Target, an ASCH domain-containing protein from Chloroflexota: MIEHTGAAALWSEYIATLPADESDKLPEPEVYGFGDSPELADELGALIKQGIKTATADLIWITEYESRPIPKSGDYSIILDGAGDPLCIIQTTDVFIAPYDEVPPEFAYDEGEGDRSLDYWRQAHWRYFGRRCADIGRKPTLTMPVICEHFQLVYRAG

Starting design, a 65-residue minibinder: VLNLRKTPAEQRRERREGFRDMMAALREEIADIRADGDLSEEEKRAKIERIQRFARRYIEEYRNQ

Predicted structure:
């Protein structure tokens, strides 16, 4: 059950666009915003709506600490903006796990951040994962396990 | 996880700071590995070598822009 009223409404709109035999089979979506601040959620959400951001990264250590499952292909997510309002629905298309120092440049490009370079990705994510690791009492390492998720936009709010 | 609309001067400063911070973090990781009583000398050597290879490539890329 989706507890977020606006997200539930957006989900119902999306379901209404599908053939009935498909809509009865959909898994329940997760509801969340990207990043660790309202400003980042707005920036990253805008990149998704522009088709620039088609991937996201997280740490296995964080999903374990928060008791969240690793995403898998076919999962749906309802993305919130910085104000906590539903922005869009994405569907996970591919997931792989790699050590931080082995994340490929094409994945960094698909994340859509900065100049879309691997160098930018490494600096931005070292800072971001460093903050996340500190929250759970860990130190970041070059081999920390990164969940590399690709997704596609399937529905827009509005 | 980033700010998109930065001046060239801000971009250059952030690249320098990011490079400095990464190099400091790599030195700290090596020190932690050396001090880890649960790792064999062979394991320590392999882990440090991986970090040193990464550091060499990272320095090279930074110098090339």
């Amino acid at each position: 059950m989706i507890e977020h009223t606006g997200a539930a409404a957006l989900w119902s709109e999306y379901i209404a666009t599908l053939p009935a035999d498909e809509s009865d089979k959909l898994p329940e979506p997760e509801v969340y915003g990207f990043g660790d601040s309202p400003e980042l959620a707005d920036e990253l959400g805008a990149l998704i709506k522009q088709g620039i951001k088609t991937a996201t990264a997280d740490l296995i250590w964080i999903t374990e600490y928060e008791s969240r499952p690793i995403p898998k292909s076919g999962d749906y997510s309802i993305i919130l903006d910085g104000a906590g309002d539903p922005l869009c629905i994405i569907q996970t298309t591919d997931v792989f796990i790699a050590p931080y120092d082995e994340v490929p440049p094409e994945f960094a490009y698909d994340e859509g951040e900065g100049d879309r370079s691997l160098d930018y990705w490494r600096q931005a994510h070292w800072r971001y994962f460093g903050r996340r690791c500190a929250d759970i009492g860990r130190k970041p390492t070059l081999t920390m396990p990164v969940i590399c998720e690709h997704f596609q936009l399937v529905y827009r709010a509005g | 996880v980033l700010n998109l609309r930065k001046t060239p001067a801000e971009q250059r400063r952030e690249r320098r700071e990011g490079f400095r911070d990464m190099m400091a973090a790599l030195r700290e990781e090596i020190a932690d590995i050396r001090a880890d009583g649960d790792l064999s000398e062979e394991e320590k050597r392999a882990k440090i070598e991986r970090i040193q290879r990464f550091a060499r490539r990272y320095i090279e890329e930074y110098r090339n822009q």

The site on the target combined helical residues (Glu43, Asp119, Arg122, Gln123, Trp126, Arg127), the strand residue Pro99, and loop residues (Tyr100, Asp101, Glu102, Gly114, Lys139, Thr141, Leu142, Thr143). The binder faced it with two helices and an N-terminal loop. All structures and binding effects here, however believable, were computed rather than measured. Each variant was built on the best design so far, the incumbent, and compared with it.

## Variant 1: position 29

The edit was glutamate 29 to aspartate, in the binder's first helix. Glu29 had packed against the target's Thr141 and hydrogen-bonded to the backbone of Leu142. For this binder, the edit was predicted to hinder binding severely. No reliable bound arrangement emerged. Aspartate keeps the charge but is one methylene shorter, so it may have been unable to reach that backbone.

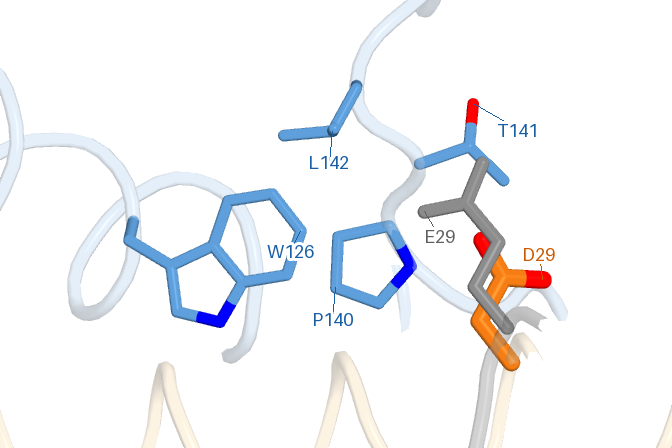
Glutamate 29 to aspartate near the target's Trp126, Thr141 and Leu142, with the old side chain gray, the new one orange and target residues blue. Dashes in these pictures mark polar contacts in a single prediction; the text goes by what most predictions agree on, which may be fewer bonds.

## Variant 2: position 54

In the second helix, phenylalanine 54 to glutamine replaced a ring that lay against the target's Asp101, Arg122 and Leu142. The predicted hold on the target was looser. Gln54 hydrogen-bonded to Asp101 and still met Leu142, but left Arg122. The binder's Gln11, Arg15 and Glu17 gained contacts, while its Glu29 and Ile51 lost theirs with Leu142 and its Arg50 lost a salt bridge to the target's Glu102. The ring had probably helped seat its neighbors.

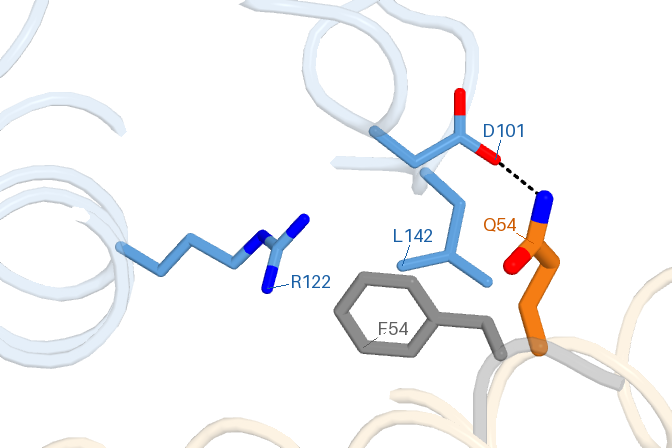
Phenylalanine 54 to glutamine, with the target's Asp101, Arg122 and Leu142.

## Variant 3: position 32

Aspartate 32 to glutamate lengthened a first-helix residue that formed a salt bridge with the target's Lys139. Once the edit was made, the modelled interaction was undermined. Glu32 formed the same bridge, so the contacts did not explain the loss.

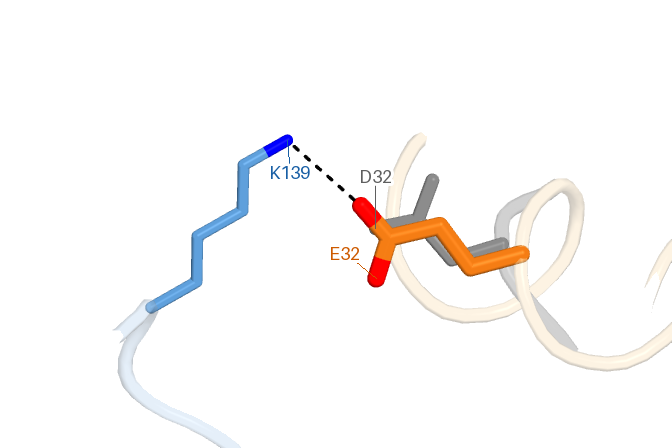
Aspartate 32 to glutamate, with the target's Lys139.

## Variant 4: position 1

Valine 1 to isoleucine changed the binder's tip, which had rested on the target's Leu40 and Tyr128 and made a backbone hydrogen bond to Glu113. Per the model, the edit probably left recognition intact. Ile1 had no lasting target contact, suggesting that the tip's original contacts had contributed little. The incumbent stayed.

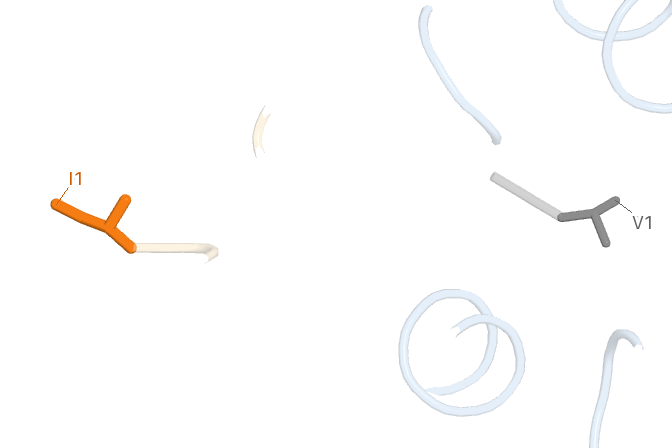
Valine 1 to isoleucine, with the old binder laid onto the new pose and no target residue close enough to draw.

## Variant 5: position 21

Aspartate 21 to glutamate lengthened a first-helix residue that had no consistent target contact. I'd call this edit a predicted winner, and it became the incumbent. Glu21 formed a salt bridge with the target's Arg127, and the binder's Glu61 no longer sat near the like-charged target Asp119. Extra reach may have helped, at least in this sequence background.

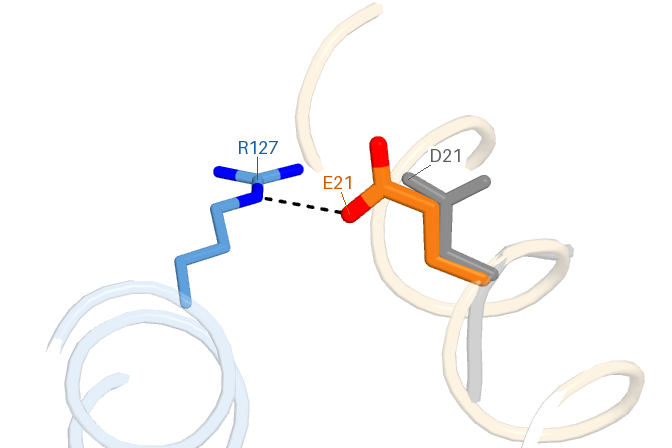
Aspartate 21 to glutamate, with the target's Arg127.

## Variant 6: position 25

Alanine 25 to glycine removed a first-helix methyl group that packed on the target's Trp126. For this binder, the edit was predicted to help binding, and it was carried forward. Gly25 only grazed Trp126, but the binder's Met22 gained packing on the target's Arg122, and its Glu28 on Lys139. Glu61 was also back near the target's Asp119. Glycine usually costs helix stability, but here the missing methyl may have let the helix settle more snugly.

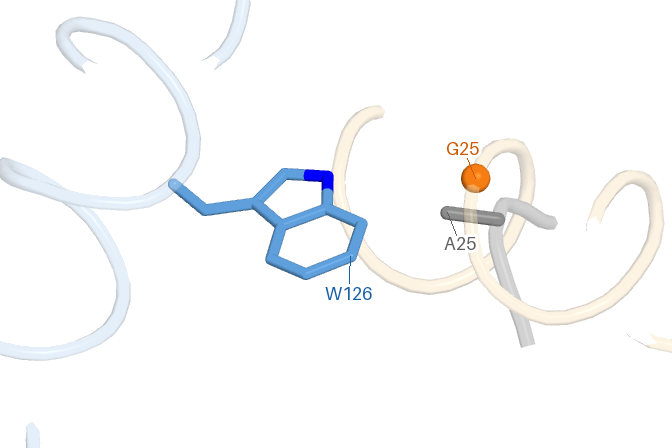
Alanine 25 to glycine, with the target's Trp126.

## Variant 7: position 28

Glutamate 28 to aspartate shortened a first-helix residue that both packed and paired with the target's Lys139. The computed hold was neither tighter nor looser, so Glu28 stayed. Asp28 kept the salt bridge without the packing, and the binder's Leu2 picked up the target's Leu47. A flexible lysine could presumably accommodate either acid at this position.

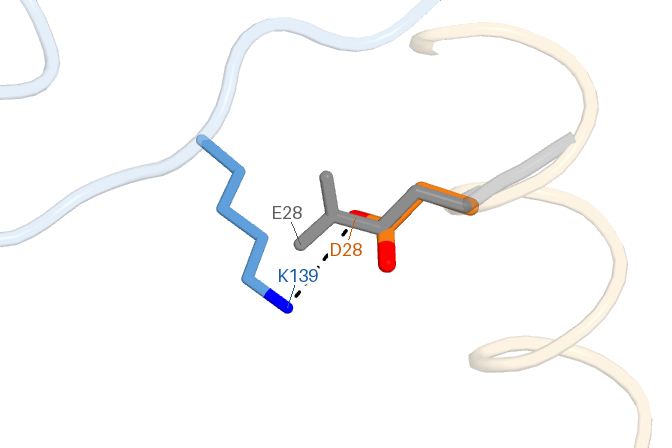
Glutamate 28 to aspartate, with the target's Lys139.

## Variant 8: position 26

Leucine 26 to valine trimmed a first-helix side chain lying against the target's Trp126 and Leu142. With this edit made, the predicted interaction was weakened. Val26 lost Trp126 and scarcely reached Leu142. Valine is still hydrophobic, but was probably too short to fill the space.

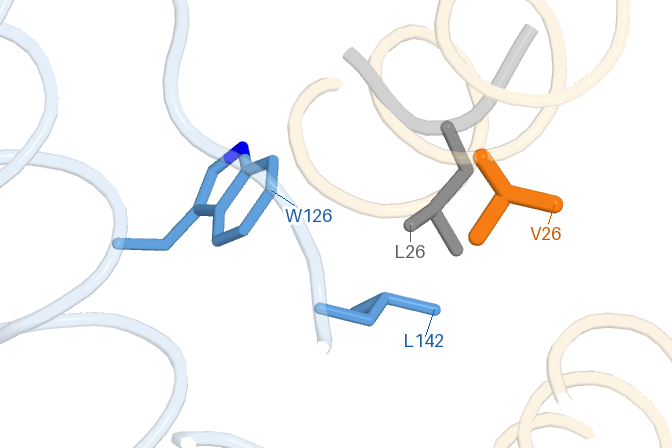
Leucine 26 to valine, with the target's Trp126 and Leu142.

## Variant 9: position 58

Tyrosine 58 to histidine swapped a second-helix ring that packed on and hydrogen-bonded to the target's Gln123. In the model, recognition was probably unchanged, and Tyr58 stayed. His58 kept both contacts and added a hydrogen bond to the target's Asp119, while the binder's Arg15 lost its backbone hydrogen bond to Gln123. Either polar ring seemed adequate.

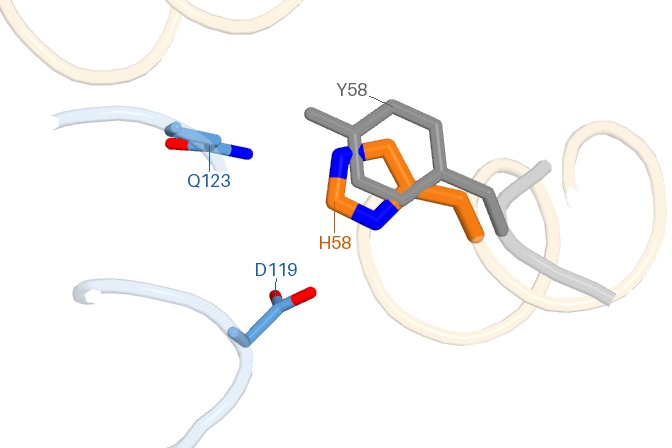
Tyrosine 58 to histidine, with the target's Asp119 and Gln123.

## Variant 10: position 2

Leucine 2 to valine shortened a loop residue that only brushed the target's Gly114. I'd call it neutral for predicted binding, and it was not kept. Val2 made no persistent contact, another hint that the binder's N-terminus bore little load.

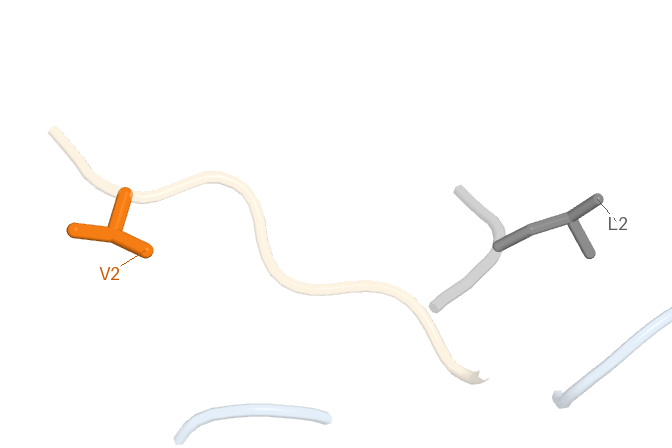
Leucine 2 to valine, with the old binder laid onto the new pose and no target residue near enough to show.

## Variant 11: position 54

Phenylalanine 54 to asparagine put a small amide in place of the ring contacting the target's Asp101, Arg122 and Leu142. For this binder, the edit was expected to hinder binding greatly. The complex could not be modelled with confidence. Asparagine is shorter than glutamine and less comfortable in a helix, so it probably replaced even less of the ring's packing.

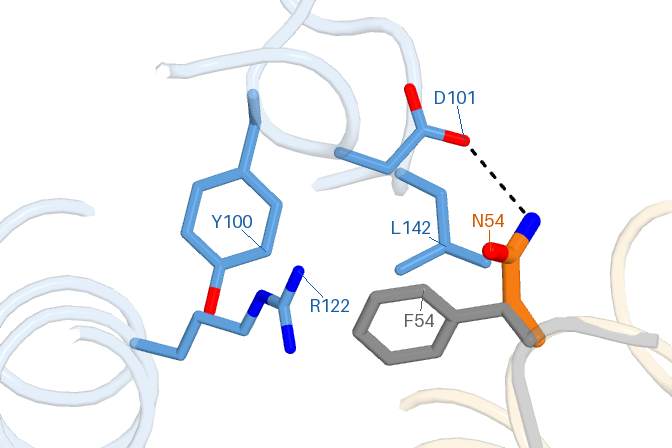
Phenylalanine 54 to asparagine, with the target's Tyr100, Asp101, Arg122 and Leu142.

## Variant 12: position 17

Glutamate 17 to lysine reversed a first-helix charge in marginal contact with the target's Arg127. The predicted grip was about the same, so Glu17 stayed. Lys17 also hardly touched Arg127, and the position was probably too peripheral for its charge to matter.

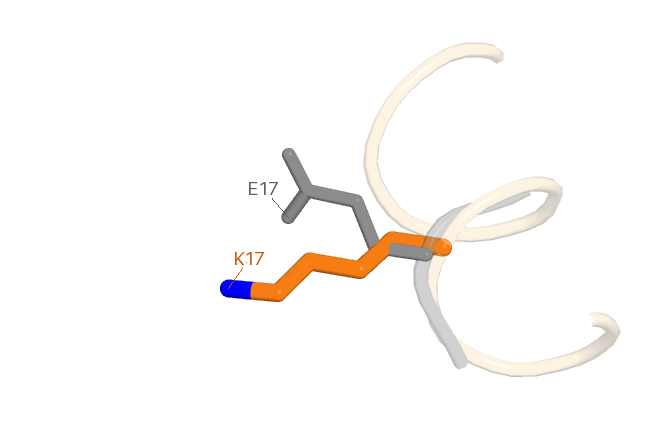
Glutamate 17 to lysine, with no target residue close enough to draw.

## Variant 13: position 22

Methionine 22 to isoleucine altered a first-helix residue packed against the target's Tyr100, Arg122 and Trp126. Once it was made, the modelled interaction was strengthened, giving a new incumbent. Ile22 kept Arg122 and Trp126 and traded Tyr100 for Gln123, while the binder's Glu61 again lost its close approach to the target's Asp119. The stiffer, branched side chain may have fitted the target helix better.

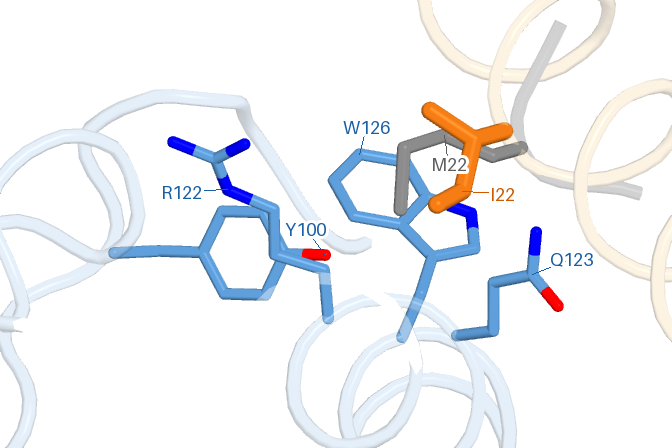
Methionine 22 to isoleucine, with the target's Tyr100, Arg122, Gln123 and Trp126.

## Variant 14: position 21

Glutamate 21 to aspartate restored the starting residue where the binder had a salt bridge to the target's Arg127. Per the model, this probably left recognition intact, and Glu21 was retained. Asp21 merely skimmed the target's Trp126 and Arg127. The bridge thus looked dispensable with Gly25 and Ile22 in place, which cautioned against making too much of it in variant 5.

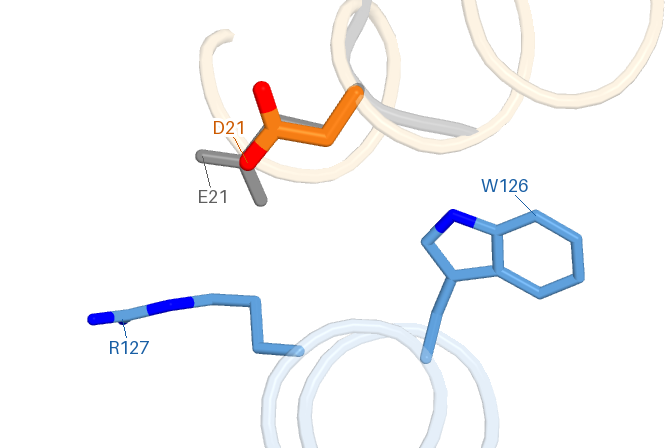
Glutamate 21 to aspartate, with the target's Trp126 and Arg127.

## Variant 15: position 54

Phenylalanine 54 to tyrosine added a hydroxyl to the ring lying on the target's Asp101, Arg122 and Leu142. I'd call the edit a predicted draw, so Phe54 stayed. Tyr54 still packed on Asp101 and Leu142, and now hydrogen-bonded to Arg122. Alongside the two amides, this suggested that aromatic bulk mattered more than an added hydrogen bond.

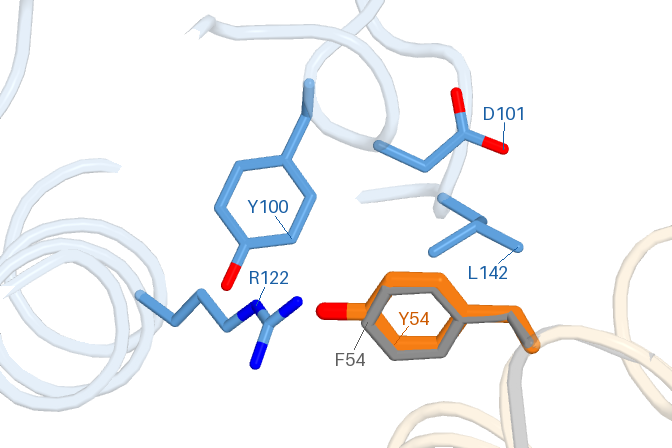
Phenylalanine 54 to tyrosine, with the target's Tyr100, Asp101, Arg122 and Leu142.

## Variant 16: position 26

Leucine 26 to phenylalanine enlarged a side chain that, in this incumbent, packed on the target's Leu142. For this binder, the edit was predicted to hinder binding badly. Phe26 still met Leu142, and the binder's Arg15 gained a salt bridge to the target's Asp119, so the contacts offered no clear explanation. Since valine had also lost, the space may have been suited to leucine's size and shape.

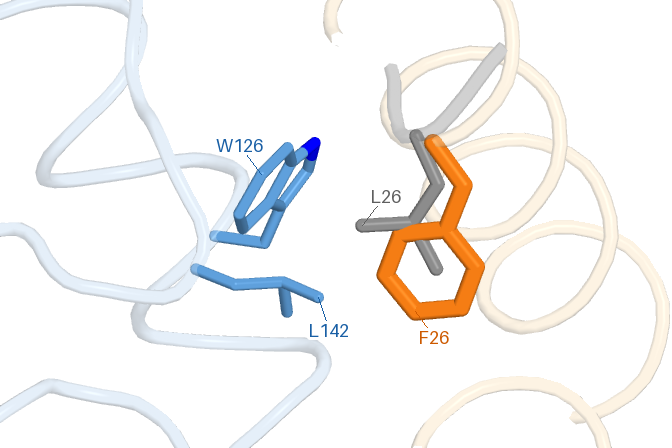
Leucine 26 to phenylalanine, with the target's Trp126 and Leu142.

## The overall best and its lessons

The best design was variant 13, which carried aspartate 21 to glutamate, alanine 25 to glycine and methionine 22 to isoleucine. It had a confidently modelled interface and was predicted to bind far better than the start.

Its sequence: VLNLRKTPAEQRRERREGFREIMAGLREEIADIRADGDLSEEEKRAKIERIQRFARRYIEEYRNQ

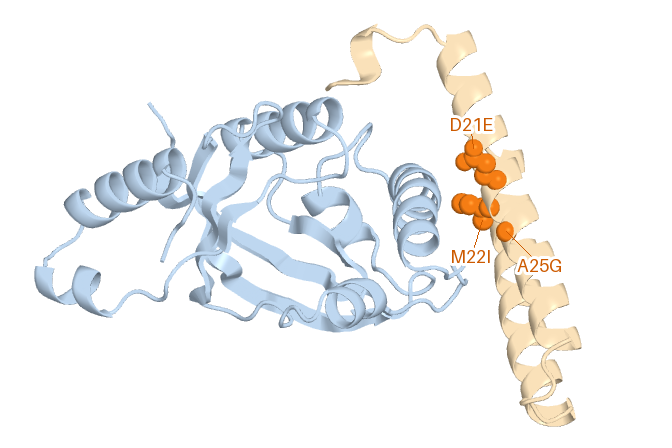
The whole final complex, with the target pale blue, the binder pale orange and side chains that differ from the start as orange spheres.

The predictions favored close packing around the target's Leu142, with leucine at binder position 26, an aromatic ring at 54, and glutamate at 29 to reach the backbone. Against the target helix bearing Arg122, Gln123 and Trp126, they favored isoleucine at 22 and glycine at 25, and accepted tyrosine or histidine at 58.

Around the edge, the target's Lys139 took either acid at binder position 28 but preferred aspartate at 32. Glutamate at 21 paired with the target's Arg127, though its benefit depended on background. The binder's Ile51 also packed on Leu142, its Arg50 bridged to Asp101 and Glu102, and its Glu61 to Arg122, but those three were never edited. Binder positions 1, 2 and 17 were indifferent to the changes tried.

The predictions argued most strongly against aspartate at 29, asparagine at 54 and phenylalanine at 26, and also against glutamine at 54, valine at 26 and glutamate at 32. On this target they favored a well-fitting side chain over simply adding a polar contact.